Target, EthD domain-containing protein: MTVNATVLYPTEADATFDLDYYLKTHMPLVSKNWSKYGLKSWQVIQYQTAPDGSKPYNIGALLTWESADGLKNALAGEEAATVFGDVPNFSNKSPIFIAGDIVGTS

Starting nanobody, numbered sequentially along its chain: QVQLVESGGGMVQPGGSLRLSCAASGFNFSKYLMSWVRRAPGKGPEWVSDIFYPVNLKWYADSVKGRFTISRDNAKNTLYLQMNSLKPEDTALYYCARYRYKRGEKYDHWGQGTQVTVSS

Computed backbone of the complex, before any changes:
């Protein structure tokens, strides 16, 4: 069963985020290190302000994995240190990371 | 020197509850995905649950979803498994294991196990 991992970077007054580095360097690094564990694709989202005027997150990434085991193996693998260690190069805030089964598609 | 020591097993009637603990030492506990795995009499190991701290991800086998809850206390280097609505099929030796995928192996360290017996 395919799964999603969602990574969210908060909107805060003192938050900085280098989107160009994220797209050109970080996400290709993620693909290079984690494709062997079944990372299929990623999408990066630059969020808009919500209809209620809030914007809790600025940037998100949606990662599609072939299986939950693949995601677990990637997180437990040696390459995780390289992937998570790269975060300070583009963000001064720690991301929120959530995951779940993809239980429906169109 | 990595050590994992399980406790909290025992005998319980169907429908009962138990809370398992696993005391970890000899490594940076907070950096690791930790697992519960069980072995019923005459059977091979069956994965039960995982927890990954840095992002608080939890996974459960279908047979235990809604009944078991994995948790950890990184300040105490302790992994937990809250087991509710126990069934005779849950009877097994329950192991705490450190998940480290390398060379095709999922787990690199195991505890001694703690016995859970569910019977009338």
């Amino acid at each position: 069963m395919t799964v999603n991992a969602t990574v969210l970077y908060p909107t805060e007054a003192d938050a900085t985020f280098d989107l160009d580095y994220y797209l050109k360097t970080h996400m290709p690094l993620v693909s290079k290190n984690w494709s062997k564990y079944g990372l299929k694709s990623w999408q990066v989202i630059q969020y808009q302000t919500a209809p209620d005027g809030s914007k809790p997150y600025n940037i998100g990434a949606l990662l599609t994995w072939e299986s939950a085991d693949g995601l677990k193996n990637a997180l437990a693998g040696e390459e995780a240190a390289t992937v998570f260690g790269d975060v300070p190069n583009f963000s001064n805030k720690s991301p929120i990371f959530i995951a779940g089964d993809i239980v429906g598609t169109s | 020197q990595v050590q994992l020591v399980e406790s909290g097993g025992g005998m319980v009637q169907p429908g009962g509850s138990l809370r398992l603990s696993c005391a970890a030492s000899g490594f940076n506990f907070s950096k690791y995905l930790m697992s519960w795995v069980r072995r019923a009499p005459g059977k091979g190991p069956e994965w039960v649950s995982d927890i990954f701290y840095p992002v608080n991800l939890k996974w459960y086998a279908d047979s235990v979803k809604g009944r078991f809850t994995i948790s950890r206390d990184n300040a105490k280097n302790t992994l937990y498994l809250q087991m509710n609505s126990l069934k005779p099929e849950d009877t097994a030796l329950y192991y705490c294991a450190r998940y480290r995928y390398k060379r095709g192996e999922k787990y690199d360290h195991w505890g001694q196990g703690t016995q859970v017996t569910v019977s009338s």

Every structure and outcome here is predicted; none comes from measurement.

## Design 1

Problem: How does replacing binder Tyr99 to Thr, Arg100 to Leu and Tyr101 to Phe affect binding?

Solution: The variant is predicted to bind more weakly than the starting nanobody, which remains the template for further changes. Neither can be placed reliably on the target, so contacts cannot explain these CDR3 replacements.

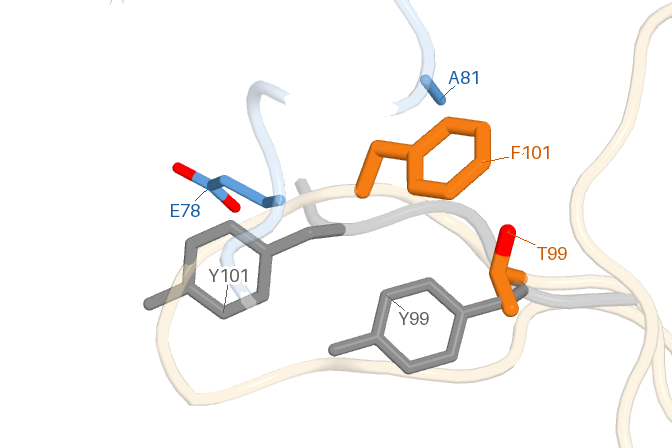
Tyr101 to Phe and Tyr99 to Thr, with the old binder laid onto the new pose: old side chains gray, new ones orange, target Glu78 and Ala81 blue. In every panel, a dashed line is a polar contact in that particular model; the text follows the consensus of the predictions, so the two can differ.

## Design 2

Problem: What does Leu57 to Val, in CDR2, do to affinity?

Solution: It lowers predicted affinity. The binding position is uncertain with either residue, leaving the cause unclear.

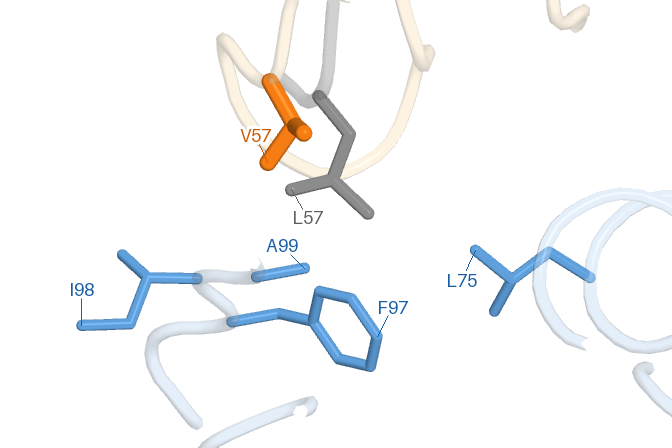
Leu57 to Val, with target Leu75, Phe97, Ile98 and Ala99.

## Design 3

Problem: Should I prioritize Val55 to Trp, in CDR2?

Solution: Yes; predicted binding rises greatly, and this becomes the template. The nanobody now has a well-defined position, with Trp55 lying against target Phe84, Ile96 and Phe97 and hydrogen bonding to the backbone of target Pro95. The indole probably anchors it by covering this hydrophobic patch while offering an NH donor.

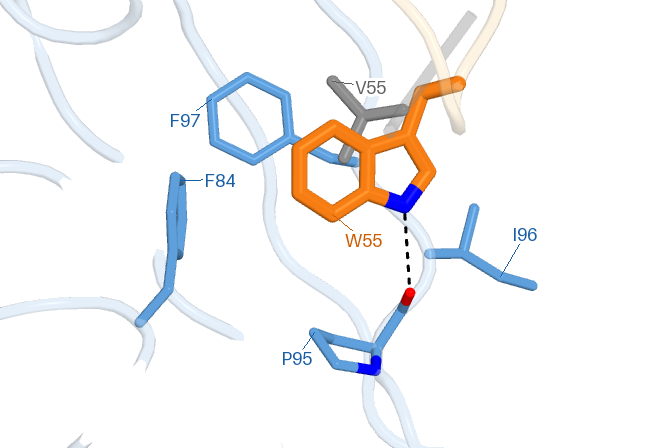
Val55 to Trp, with target Phe84, Pro95, Ile96 and Phe97.

## Design 4

Problem: How does the CDR3 variant Tyr101 to Met compare with the template?

Solution: It is predicted to bind much more weakly. Tyr101 rests against target Tyr37 and Asn73 and shares a backbone hydrogen bond with target Ala76. With Met, no reliable arrangement emerges, suggesting that a flexible chain cannot stand in for the phenol ring.

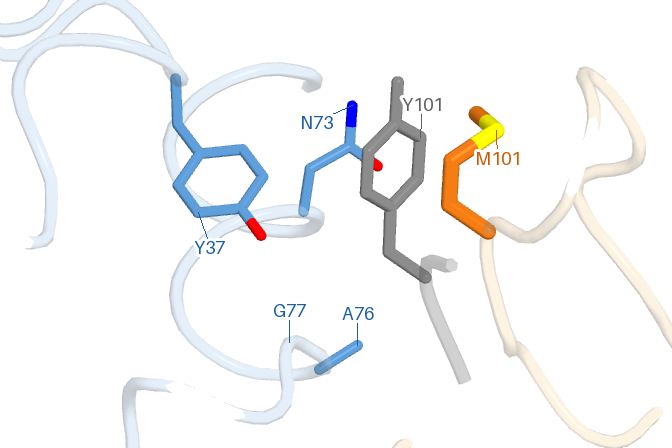
Tyr101 to Met, with target Tyr37, Asn73, Ala76 and Gly77.

## Design 5

Problem: What does binder Tyr101 to His do to affinity?

Solution: It sharply lowers computed affinity, and the complex becomes uncertain. His keeps a ring, but one perhaps too small and polar to reproduce the packing against target Tyr37 and Asn73.

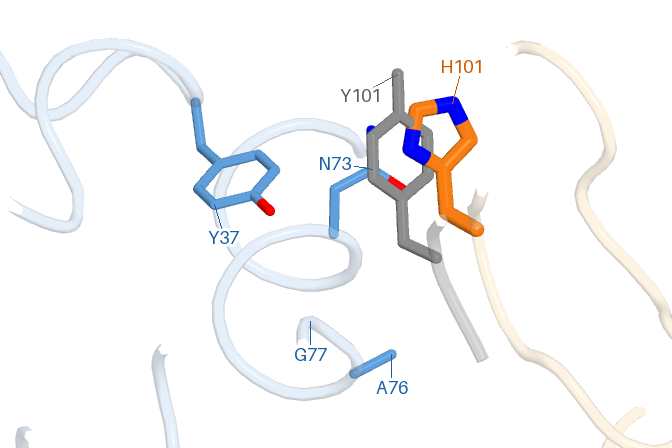
Tyr101 to His, with target Tyr37, Asn73, Ala76 and Gly77.

## Design 6

Problem: Is Trp59 to Glu, in CDR2, worth prioritizing?

Solution: No; predicted binding falls steeply. Trp59 lies against target Lys72, whereas the Glu variant has no dependable placement. Although an acid could pair with lysine, this position seems to need the broad indole surface.

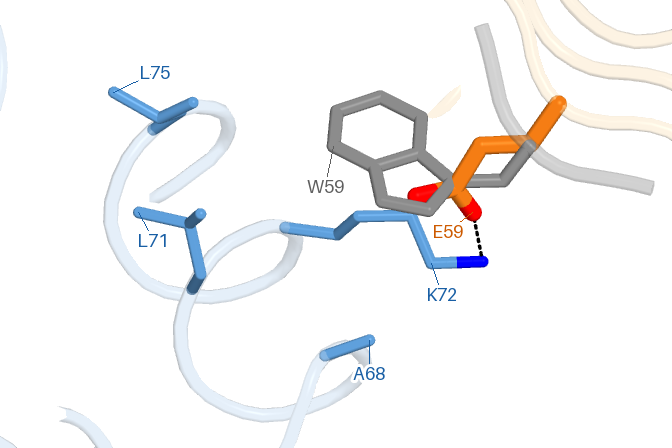
Trp59 to Glu, with target Ala68, Leu71, Lys72 and Leu75.

## Design 7

Problem: How does the CDR2 variant Asp50 to Arg bind?

Solution: Much more weakly than the template, by prediction. Asp50 contacts target Lys72 and forms a salt bridge with it. Arg leaves the binding position unresolved, plausibly because it brings two positive charges together.

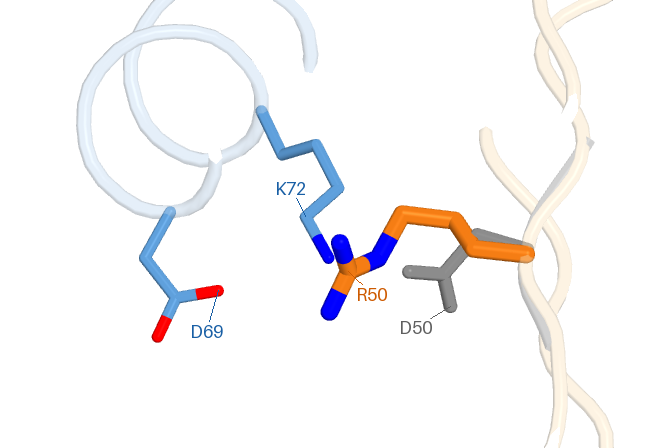
Asp50 to Arg, laid onto the earlier design's pose, with target Asp69 and Lys72.

## Design 8

Problem: What does Arg100 to Phe, in CDR3, do to affinity?

Solution: It raises predicted affinity and joins the template. Arg100 only grazes target Ala76 and Glu78, while Phe settles against target Gly77 and Glu78. The ring's fit on this loop apparently outweighs the loss of a salt bridge between binder Lys102 and target Glu78.

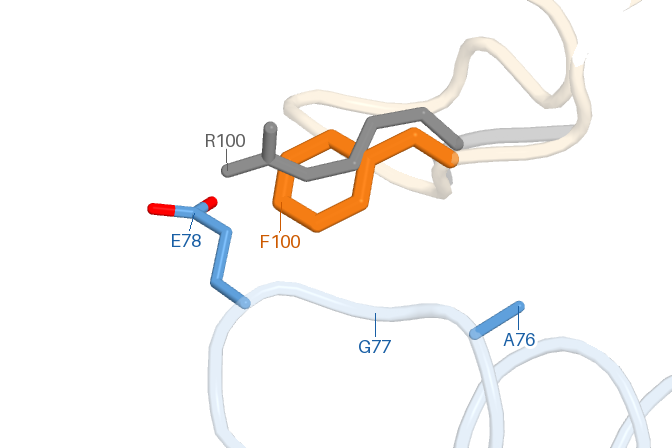
Arg100 to Phe, with target Ala76, Gly77 and Glu78.

## Design 9

Problem: With Phe100 in the template, should I prioritize binder Tyr101 to His?

Solution: No; expected binding drops heavily. Tyr101 still meets target Tyr37, Asn73 and Ala76, and His again gives no trustworthy complex. The neighbouring Phe evidently does not compensate.

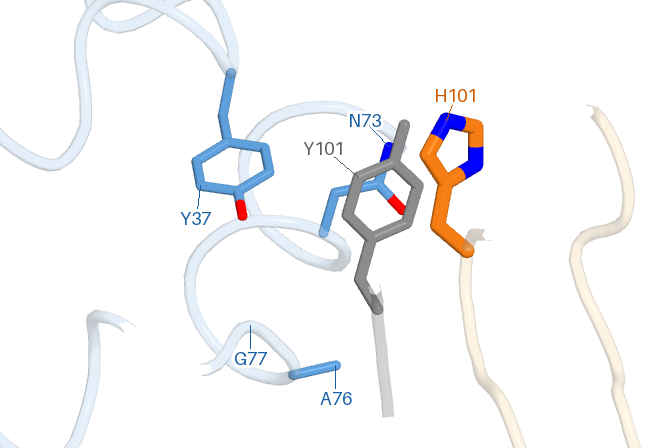
Tyr101 to His, with target Tyr37, Asn73, Ala76 and Gly77.

## Design 10

Problem: How does the CDR2 variant Phe52 to Tyr bind?

Solution: It is predicted to bind about as well as the template, which stays unchanged. Either ring contacts target Leu75. Binder Trp55 gains target Leu75 but loses Ile96 and the Pro95 hydrogen bond; binder Leu57 shifts from target Ile98 to Ala99; and binder Tyr99 adds packing against target Asn73. These exchanges may roughly cancel.

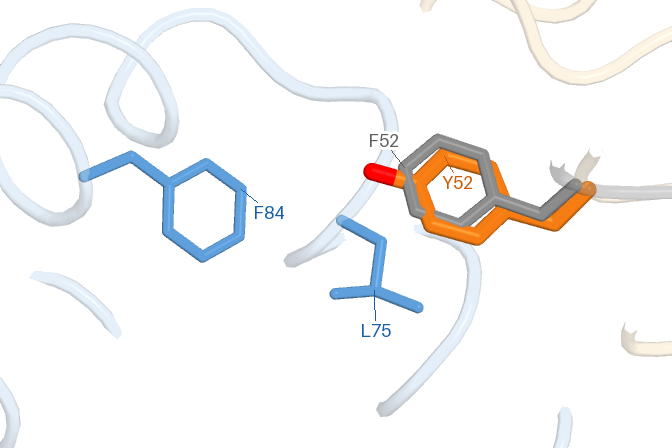
Phe52 to Tyr, with target Leu75 and Phe84.

## Design 11

Problem: What does binder Trp55 to Val do to affinity?

Solution: It greatly lowers modelled affinity. Val retains target Phe97 but loses Phe84, Ile96 and the Pro95 hydrogen bond, consistent with a short side chain that has no donor.

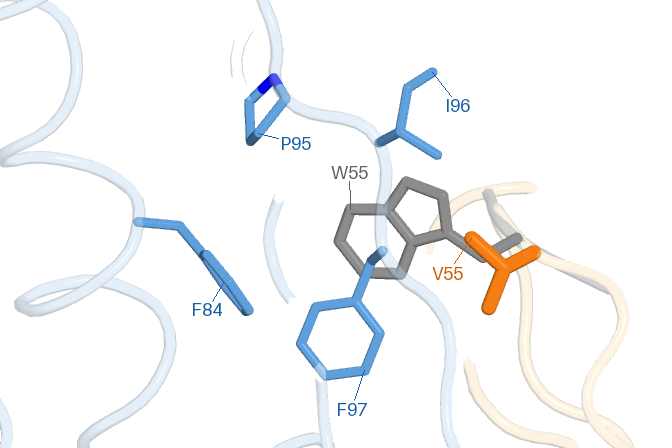
Trp55 to Val, with target Phe84, Pro95, Ile96 and Phe97.

## Design 12

Problem: Should I prioritize a binder combining Trp55 to Tyr, Trp59 to Phe and Phe100 to Tyr?

Solution: No; predicted binding falls sharply. The template's rings meet the target's Phe97 patch, Lys72 and Gly77–Glu78 loop, respectively, while the variant cannot be positioned with confidence. Staying aromatic seems insufficient, though no single replacement can be blamed.

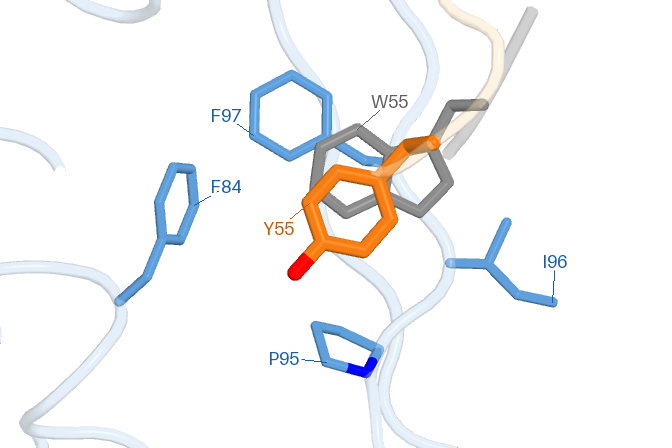
Trp55 to Tyr, with target Phe84, Pro95, Ile96 and Phe97.

## Design 13

Problem: How does a binder with Asp50 to Trp compare with the template?

Solution: Its computed binding is far weaker. Trp contacts target Lys72 and Leu75 but forfeits the salt bridge. Binder Trp59 trades target Lys72 for Val3 and Ala68, binder Phe52 gains target Phe84, and binder Phe100 and Lys106 lose target Gly77 and Asp69, respectively. Extra packing apparently cannot make up for the lost charge pairing.

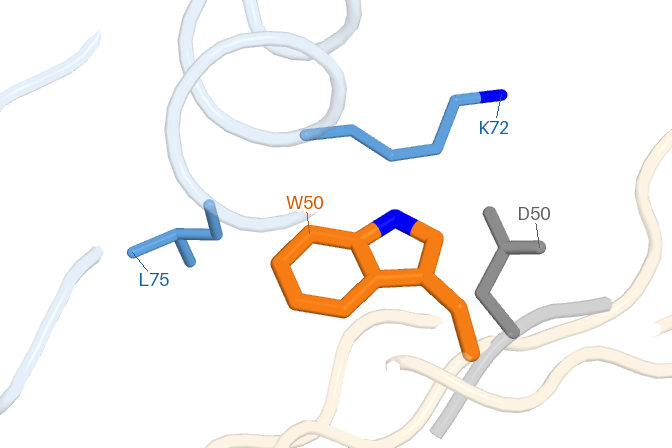
Asp50 to Trp, with target Lys72 and Leu75.

## Design 14

Problem: What does Tyr99 to Val, in CDR3, do to affinity?

Solution: It lowers predicted affinity severely and leaves the placement in doubt. Tyr99 sits against target Lys72 and Ala76 and hydrogen bonds to target Asn73. Val, short and lacking a hydroxyl, probably cannot fill either role.

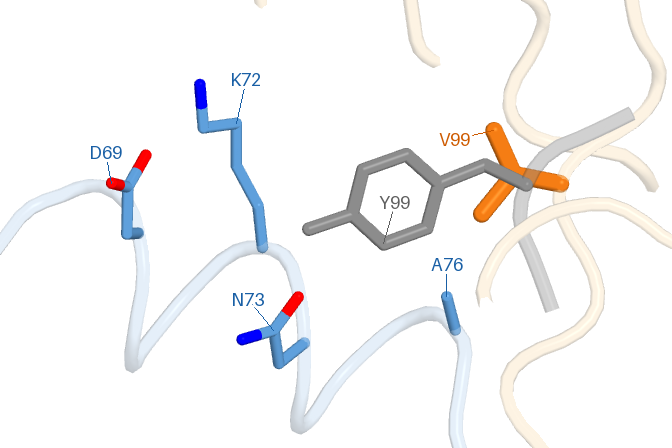
Tyr99 to Val, with target Asp69, Lys72, Asn73 and Ala76.

## Design 15

Problem: Does binder Trp55 to Asp deserve priority?

Solution: No; expected binding falls. Asp gives up the indole's contacts but hydrogen bonds to the backbone of target Phe97, a residue that binder Phe52 now also touches. These contacts may explain why Asp costs less than Val.

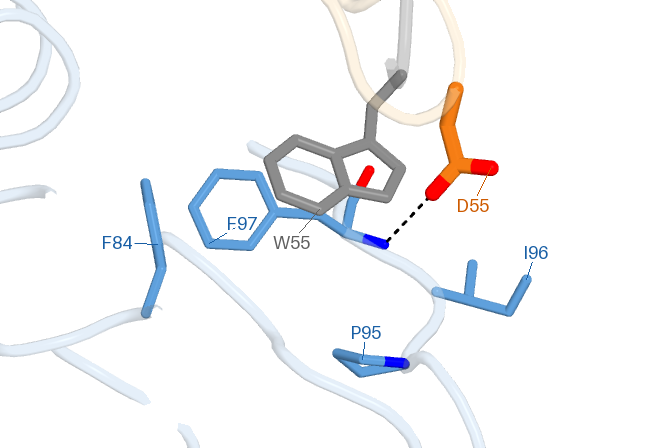
Trp55 to Asp, with target Phe84, Pro95, Ile96 and Phe97.

## Design 16

Problem: How does the CDR3 variant with Tyr99 to Asn, Lys102 to Tyr and Lys106 to Glu bind?

Solution: It is predicted to bind far more weakly, with no clear orientation. The replacements remove the ring beside target Lys72 and Ala76, the lysine against target Glu78, and the positive partner of target Asp69. Glu106 might repel that aspartate, but the effects cannot be separated.

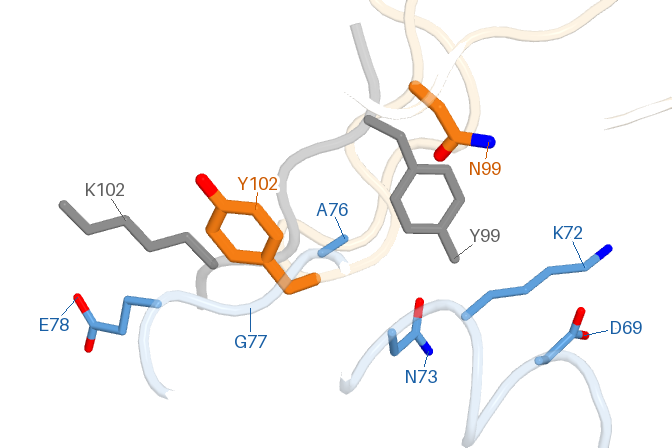
Tyr99 to Asn and Lys102 to Tyr, with target Asp69, Lys72, Asn73, Ala76, Gly77 and Glu78.

## Design 17

Problem: What do binder Leu33 to Met, Phe52 to Tyr and Arg103 to Asn together do to affinity?

Solution: They raise predicted affinity, and all enter the template. In CDR1, Met33 keeps leucine's contacts with target Lys72 and Ala76 and adds Leu75, which binder Tyr52 also touches, as Phe did. In CDR3, Arg103 brushes target Glu78, whereas Asn makes no lasting contact. Fuller packing on the helix may help, but no replacement earns the credit alone.

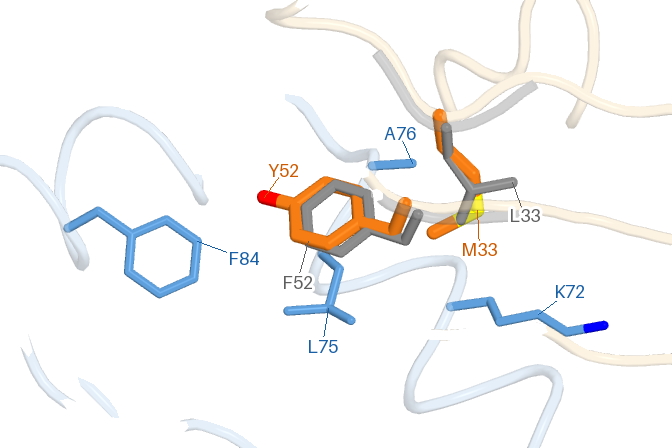
Leu33 to Met and Phe52 to Tyr, with target Lys72, Leu75, Ala76 and Phe84.

## Design 18

Problem: Should I prioritize a binder combining Trp55 to Val, Phe100 to Arg and Lys102 to Arg?

Solution: No; modelled binding falls. Val55 keeps only target Phe97, and Arg100 merely skims target Ala76 and Glu78. Binder Arg102 turns a contact with target Glu78 into a salt bridge, and binder Leu57 gains target Ala99, but these seem too little to offset losing both rings.

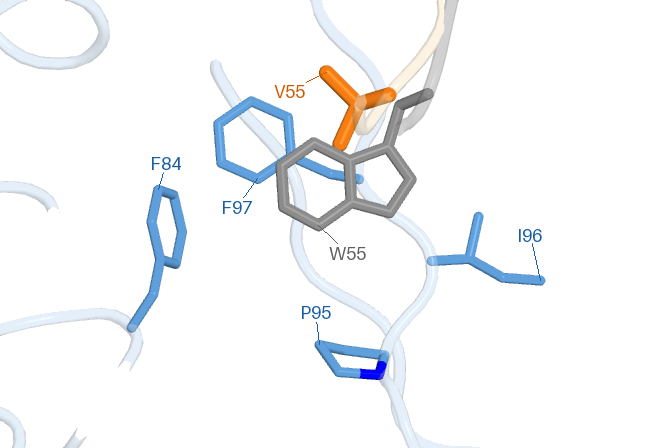
Trp55 to Val, with target Phe84, Pro95, Ile96 and Phe97.

## What this target wants

The best design carries Leu33 to Met, Phe52 to Tyr, Val55 to Trp, Arg100 to Phe and Arg103 to Asn. It has a confidently modelled interface and is predicted to bind far better than the start.

Its sequence: QVQLVESGGGMVQPGGSLRLSCAASGFNFSKYMMSWVRRAPGKGPEWVSDIYYPWNLKWYADSVKGRFTISRDNAKNTLYLQMNSLKPEDTALYYCARYFYKNGEKYDHWGQGTQVTVSS

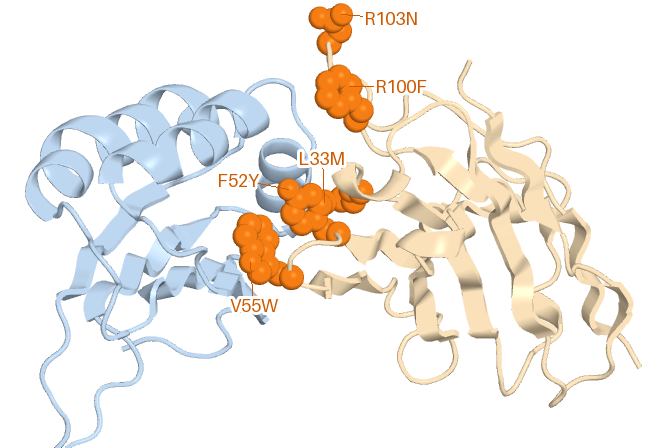
The whole final complex, target pale blue and binder pale orange, with side chains that differ from the start as orange spheres.

The predictions favor Trp at binder position 55, covering target Phe84, Ile96 and Phe97 and bonding to the Pro95 backbone, with binder Leu57 alongside on the strand. Around target Lys72, they favor the binder's acidic Asp50 and large aromatic Trp59 and Tyr99, while binder Tyr101 suits target Tyr37 and Asn73.

Binder position 52 accepts Phe or Tyr against target Leu75, and position 100 prefers Phe to Arg beside target Glu78. Binder Met33 on the helix, Lys102 against target Glu78 and Lys106 paired with target Asp69 complete the interface, though they are varied only in combinations.

The predictions argue against shrinking the binder's aromatic anchors, putting a base or a bulky ring at position 50, or assuming that one aromatic residue can substitute for another.